The target was a DUF433 domain-containing protein from an Acidobacteriota bacterium, modelled with this sequence: MTLSDIPGGLQEWFEQTPDVLQGKLRIRGSRISVEQVLELVESGVSPSQIVESFPTINLPAISAVERLAASCGLRMLWFGARLRE

Its site was largely helical, with acidic side chains beside a hydrophobic patch. The starting binder was a 124-residue nanobody, numbered sequentially rather than by an antibody scheme: DVQLVESGGGLVQPGGSLRLSCAYSGSSSRIQYVDWYRQAPGKERELVAGIFMSRYSGADSTNYADSVKGRFTISRDSAKNTVYLQMNSLKPEDTAVYYCNAQAIEKKRLFTYWGQGTQVTVSS

Predicted structure:
């Protein structure tokens, strides 16, 4: 997934550059990938615990990640067929 | 109760290489993310490199401090429960105690664990 694939209202929350996280989509101003946040949420970790552990992100950014996953239907595509375990 | 044990530190000449290991063990916690930090005498502890260890193939990501990019590589071997830091082209300013730090998920909560550290000394 590239930044240009994201709905316009959500693009402001994210950034993507080749030299950070191997070009993975990440929360703007952080070194935390969208995929890392989604795996925390899938594991049941609360947004407030995530913010507590990662000071460079905030609650609205986590909400933006969840909205992105919902709008793109990507949760199943990201995790289902490619699960290592 | 995750335990982290660093190893692989030592004395090396400038331009040399070392590989640090962070072996993790413990009960039912899932280690999601491991960082290497370092602390030189008289300096604050600083982040060196980190790895997000995804449940999904191809979703791992790594992060590096600017001062080590291109010289250090973080990697994992999950079969051995170990994260590595390959340090190449070492410089005197890389001299420090190196610590691994892990974030683990247990019962829907994040916990942070630290190793005891391993000394790296780069001197001619």
């Amino acid at each position: 997934m590239t930044l240009s694939d994201i709905p316009g209202g959500l693009q402001e929350w994210f950034e993507q550059t080749p030299d950070v996280l191997q070009g993975k989509l990440r929360i703007r101003g952080s070194r935390i990938s969208v995929e890392q946040v989604l795996e925390l949420v899938e594991s049941g970790v609360s947004p407030s615990q995530i913010v507590e552990s990662f000071p460079t992100i905030n609650l609205p950014a986590i909400s933006a990640v969840e909205r992105l996953a919902a709008s793109c239907g990507l949760r199943m595509l990201w995790f289902g067929a490619r699960l290592r375990e | 109760d995750v335990q982290l044990v660093e190893s692989g530190g030592g004395l090396v000449q400038p331009g040399g290489s070392l590989r640090l290991s962070c072996a993790y063990s413990g009960s039912s916690s899932r280690i999601q993310y491991v960082d290497w930090y370092r602390q030189a005498p008289g300096k604050e502890r600083e982040l060196v490199a980190g790895i997000f260890m995804s449940r999904y193939s191809g979703a791992d990501s790594t992060n590096y401090a600017d001062s080590v990019k291109g010289r250090f590589t973080i990697s994992r071997d999950s079969a051995k429960n170990t994260v590595y830091l390959q340090m190449n082209s070492l410089k005197p300013e890389d001299t420090a105690v190196y610590y691994c730090n892990a974030q683990a998920i247990e019962k829907k909560r994040l916990f942070t664990y630290w190793g005891q550290g391993t000394q790296v000394t780069v001197s001619s």

Initially, the binder's CDR1 and CDR2 loops met target E35, Q36, E39, L40 and E42, with CDR2 also reaching R82 to R84, while CDR3 covered target L40, V45 and F54. All structures and outcomes here were predicted computationally, and none was tested experimentally.

The first design, Y33N in CDR1, was a better predicted binder than the start and became the baseline, the running best on which later edits were made. Both residues only grazed target Q36, so the benefit may have been indirect: binder Q32 gained a hydrogen bond to the Q36 backbone, and binder L110 reached target S53.

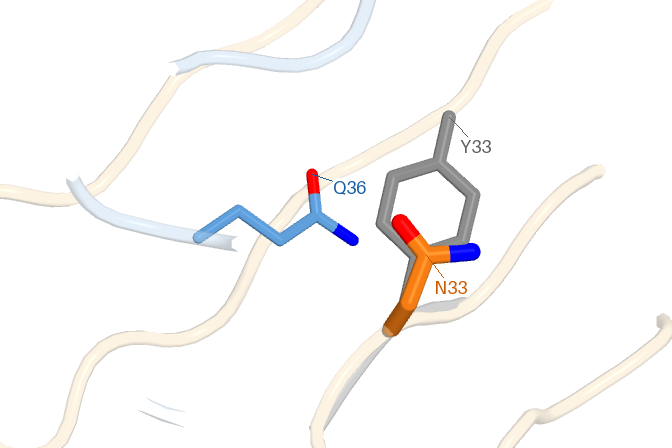
Y33N beside target Q36, with the old side chain in gray, the new one in orange and the target in blue. The close-ups each come from a single predicted structure, whose polar contacts are dashed; the text follows the consensus of the predictions, so the two can differ.

With R55N/Y56K/G58S in CDR2, predicted affinity was lower. Binder K56 formed a salt bridge with target E42 but gave up the tyrosine's packing against E39, R82 and L83. Binder N55 lost target L83 and R84, and S58 lost a backbone bond to target K24. The new charge pair apparently did not compensate.

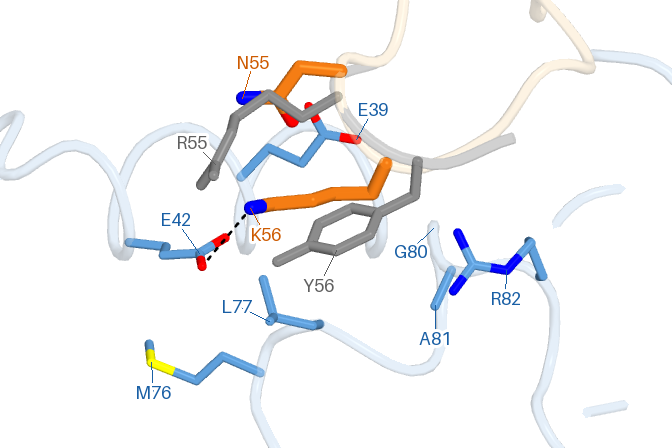
Y56K and R55N with target E39, E42 and nearby residues.

R55Y alone also gave a poorer predicted binder. The tyrosine kept the backbone hydrogen bond to target E39 but not arginine's contacts with L83 and R84. Neighbouring binder Y56 lost target E42 and L83, suggesting that the disturbance spread along the loop.

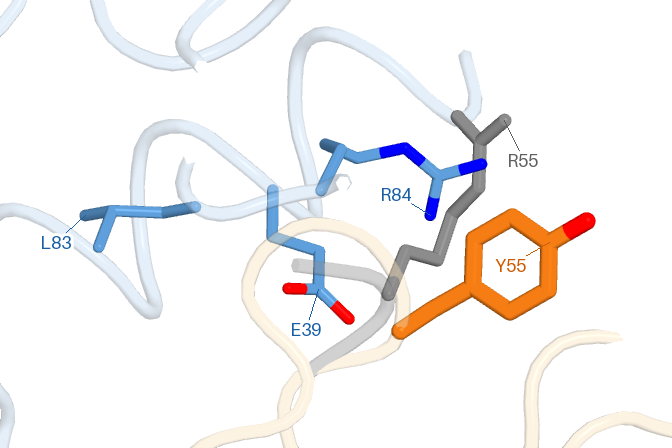
R55Y with target E39, L83 and R84.

Q32H/F52Y/Q103M raised predicted affinity and became the baseline. Binder H32 lay against target Q36, E39 and L40, hydrogen-bonding to Q36 and E39. Binder Y52 added a hydrogen bond to E39, and M103 settled against target S53 and F54, where glutamine had only brushed F54. Polar rings plausibly suited the acidic helix, and methionine the aromatic patch, although the contributions were not separated.

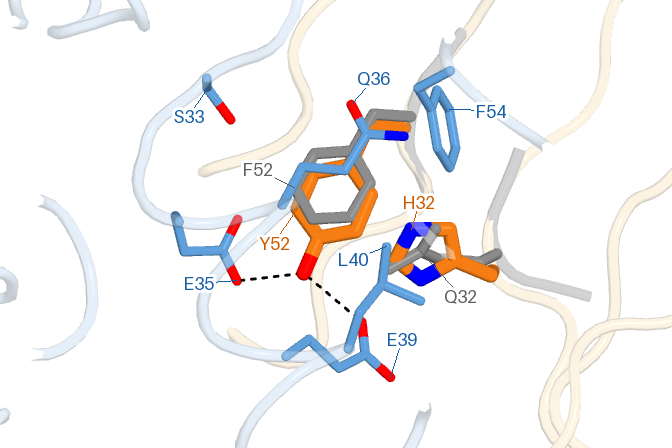
Q32H and F52Y with target residues including E35, Q36, E39 and L40.

Predicted affinity was essentially unchanged by R55F, and the baseline stood. Arginine's packing against target E39 and backbone bond to R84 gave way to a backbone bond to E39. Binder Y56 exchanged target A81 and L83 for E39, so gains and losses may have cancelled.

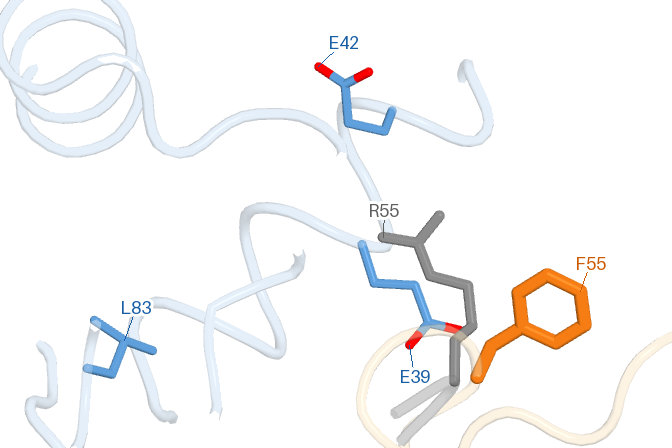
R55F with target E39, E42 and L83.

Y52S/G58S/K108G produced a far poorer predicted binder. Serine at binder position 52 lost the ring's packing against target E35 and Q36 and its hydrogen bond to E39. Binder G108 only skimmed target G44, where lysine had rested, and S58 made no lasting contact. Removing large side chains probably left the site poorly covered.

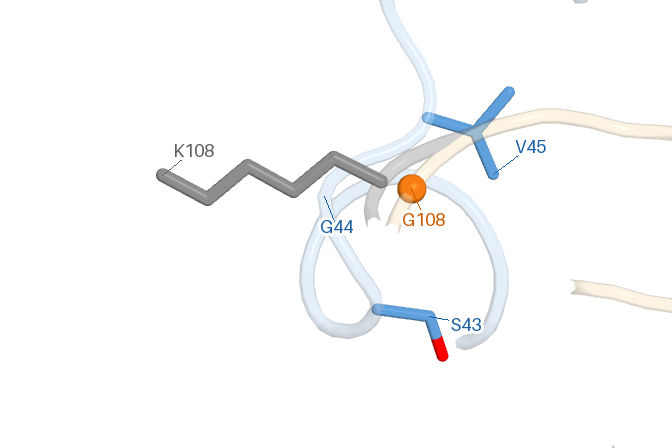
K108G with target S43, G44 and V45.

The design V34I/R55F/K108R roughly matched the baseline in predicted affinity and was not retained. Binder position 34 had no steady target contact either way, R108 lay against target G44 as lysine had, and F55 again traded a backbone bond to target R84 for one to E39.

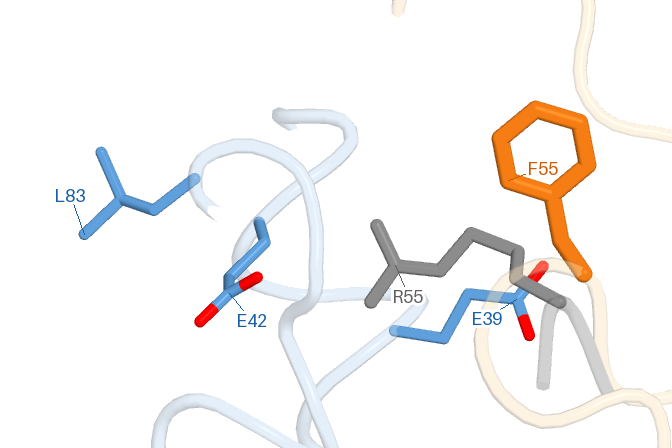
The R55F edit of this design, with target E39, E42 and L83.

For H32D/Y52A/E106S, predicted affinity was much lower. Binder D32 still touched target Q36 and L40 but lost E39, while A52 retained only Q36. Position 106 stayed out of contact. Losing the rings and placing a carboxylate near an acidic helix were both plausible causes.

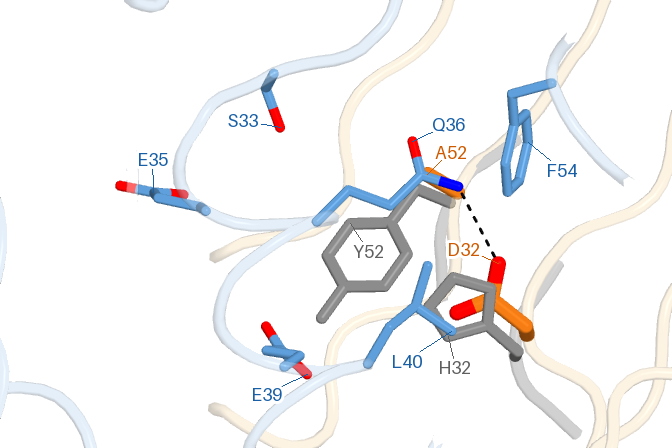
H32D and Y52A with target residues including E35, Q36, E39 and L40.

G58S by itself left predicted affinity about level and was not kept. Where glycine had made only glancing contact, serine hydrogen-bonded to target E35 and, through its backbone, to R84. Binder Y64 and D66 meanwhile lost their bonds to target R31. This edit alone therefore seemed unlikely to explain the earlier declines that included it.

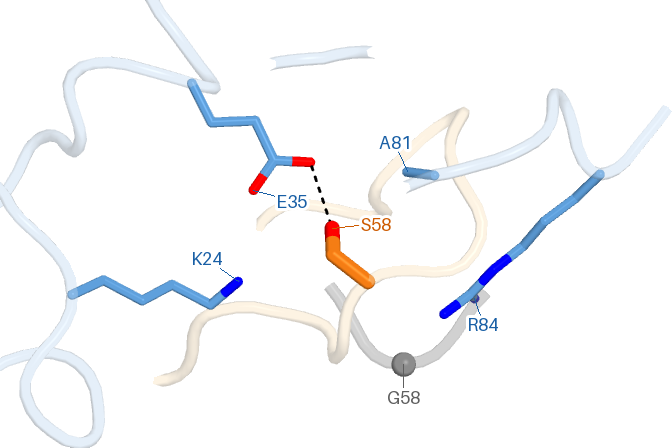
G58S with target K24, E35, A81 and R84.

R55F/E106S/K108R was a better predicted binder and was carried forward as the baseline. Binder F55 rested against target E39 without arginine's backbone bond to R84, R108 stayed on target G44, and S106 made no steady contact. Binder Y56 gained target E35 and E39, and binder R30 hydrogen-bonded to target S43. R55F and K108R had already appeared in a design of unchanged predicted affinity, so removing a negative charge opposite an acidic site may have helped, but E106S was never tested alone.

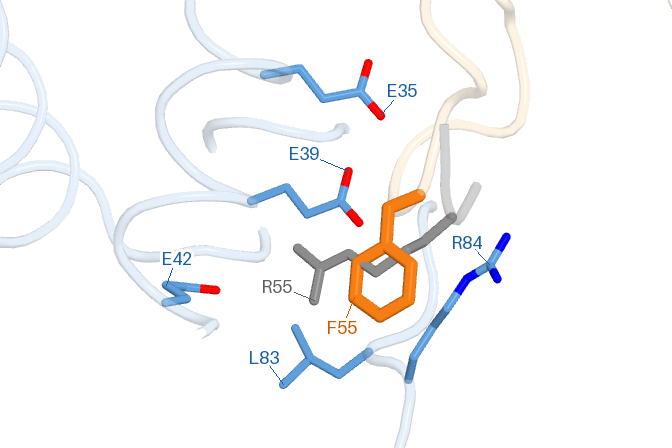
R55F with target E35, E39, E42, L83 and R84.

H32Q/Y52F/F55R, which restored the starting residues at those positions, lowered predicted affinity. Binder R55 formed a salt bridge with target E42 and regained L83 and R84. However, binder Q32 kept only target L40, and F52 lacked the hydroxyl to bond with target E39. The hydrogen bonds made by histidine and tyrosine may have mattered more than the recovered contacts.

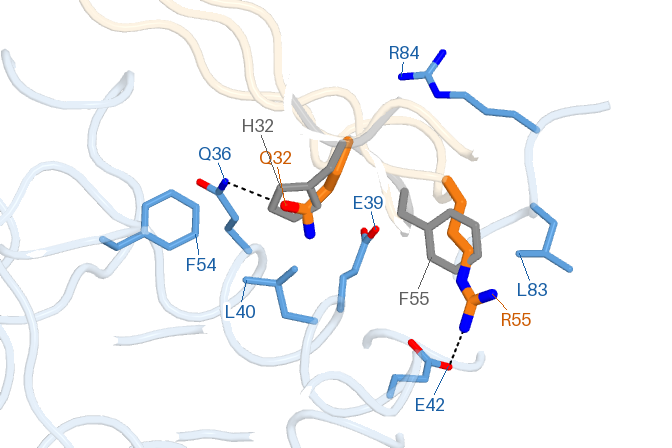
F55R and H32Q with target residues including Q36, E39, E42 and R84.

A far poorer predicted binder resulted from F55L/Y56F/L110K. Its position on the target was too uncertain for new contacts to explain the drop. In the baseline, binder F55 had touched target E39, Y56 had hydrogen-bonded to target E42, and L110 had covered target L40 and V45. Deleting the hydroxyl or putting a charge on that hydrophobic patch could have been costly.

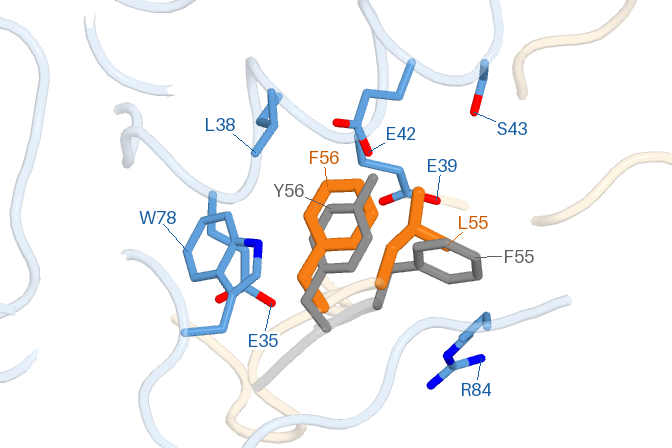
Y56F and F55L superimposed on the baseline pose, with target residues including E35, L38, E39, E42 and W78.

R30Q/H32L/Y56R sharply lowered predicted affinity. Binder Q30 lost the salt bridge to target E39 and the hydrogen bond to S43, while L32 merely grazed target L40. Binder R56 paired with target E42 and still touched E39, but left E35, L38 and W78. As with lysine earlier, a salt bridge from position 56 did not rescue the combination.

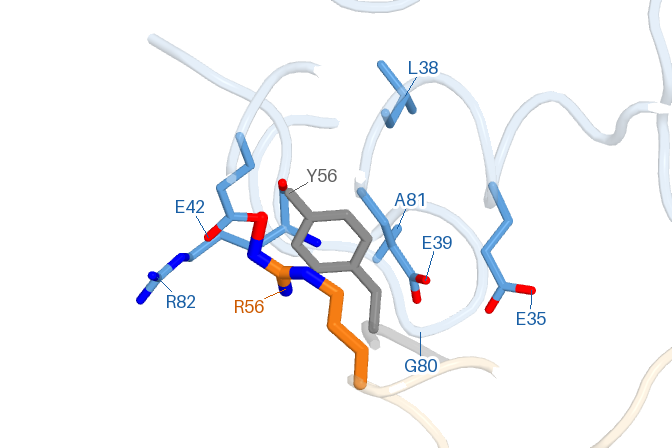
Y56R with target residues including E35, L38, E39 and E42.

Predicted affinity was also far lower with R30K/M53Y/L110T. Despite its positive charge, binder K30 held none of arginine's contacts, and position 53 remained marginal. Binder T110 kept target V45 and Q49 and hydrogen-bonded to S53, but lost L40. Binder H32 also released target E39, so both the polar and hydrophobic parts of the interface may have suffered.

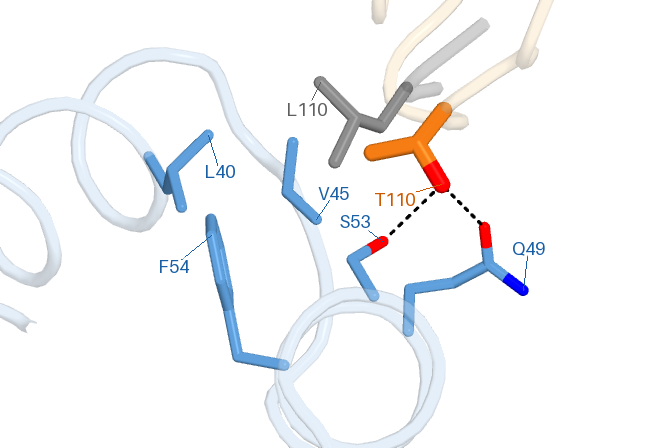
L110T with target L40, V45, Q49, S53 and F54.

The single edit R30Y made a poorer predicted binder. Tyrosine scarcely reached target E39, whereas arginine had formed a salt bridge there and a hydrogen bond to S43. This suggested that arginine's long, charged side chain contributed in its own right.

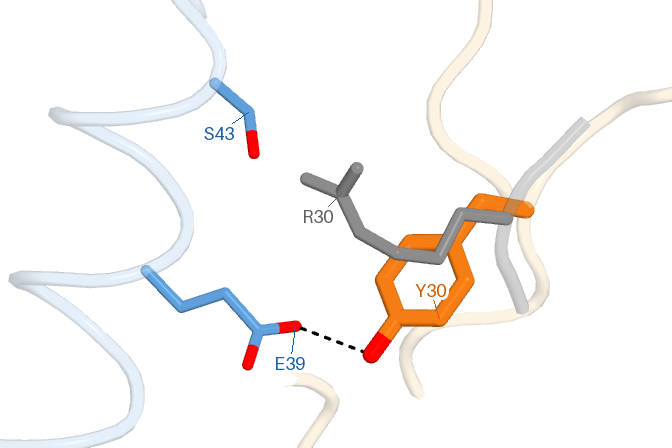
R30Y with target E39 and S43.

With H32R, predicted affinity fell far below the baseline. Arginine kept none of histidine's contacts with target Q36, E39 and L40, and binder R30 lost target E39 and S43 as well. Positive charge was evidently not enough at a position that seemed to suit a compact ring.

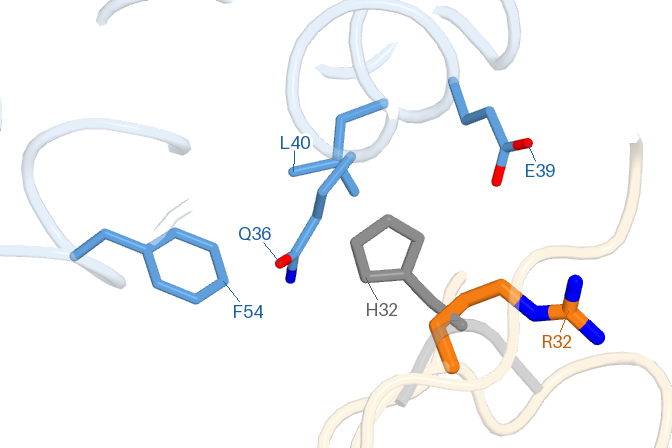
H32R with target Q36, E39, L40 and F54.

The best design overall carried Q32H/Y33N/F52Y/R55F/Q103M/E106S/K108R. It was a far better predicted binder than the start, with a confidently modelled interface and this sequence: DVQLVESGGGLVQPGGSLRLSCAYSGSSSRIHNVDWYRQAPGKERELVAGIYMSFYSGADSTNYADSVKGRFTISRDSAKNTVYLQMNSLKPEDTAVYYCNAMAISKRRLFTYWGQGTQVTVSS

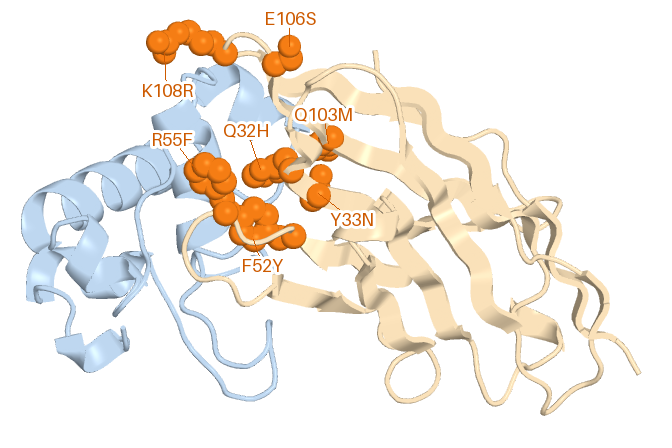
The final complex, with the target in pale blue, the binder in pale orange and side chains that differ from the start as orange spheres.

The predictions favored a binder that surrounded target E39 with well-fitted hydrogen-bond donors: arginine at binder position 30, histidine at 32 and tyrosine at 52. Binder Y56 extended this surface to target L38, E42 and W78, while binder S54 and S57 bonded to target E35. In CDR3, the favored design used nonpolar side chains, with M103 against target F54, I105 against L40, and L110 against L40 and V45. Asparagine was preferred to tyrosine at binder position 33 despite little direct contact. Position 55 accepted arginine or phenylalanine, and 108 lysine or arginine.

The predictions disfavored tyrosine at binder positions 30 and 55 and arginine at 32. On the less direct evidence of combined edits, they also argued against an acid at 32, a small residue at 52, replacing Y56, or a polar residue at 110. Positive charge on the binder did not reliably substitute for side chains that both fitted the acidic helix and hydrogen-bonded to it.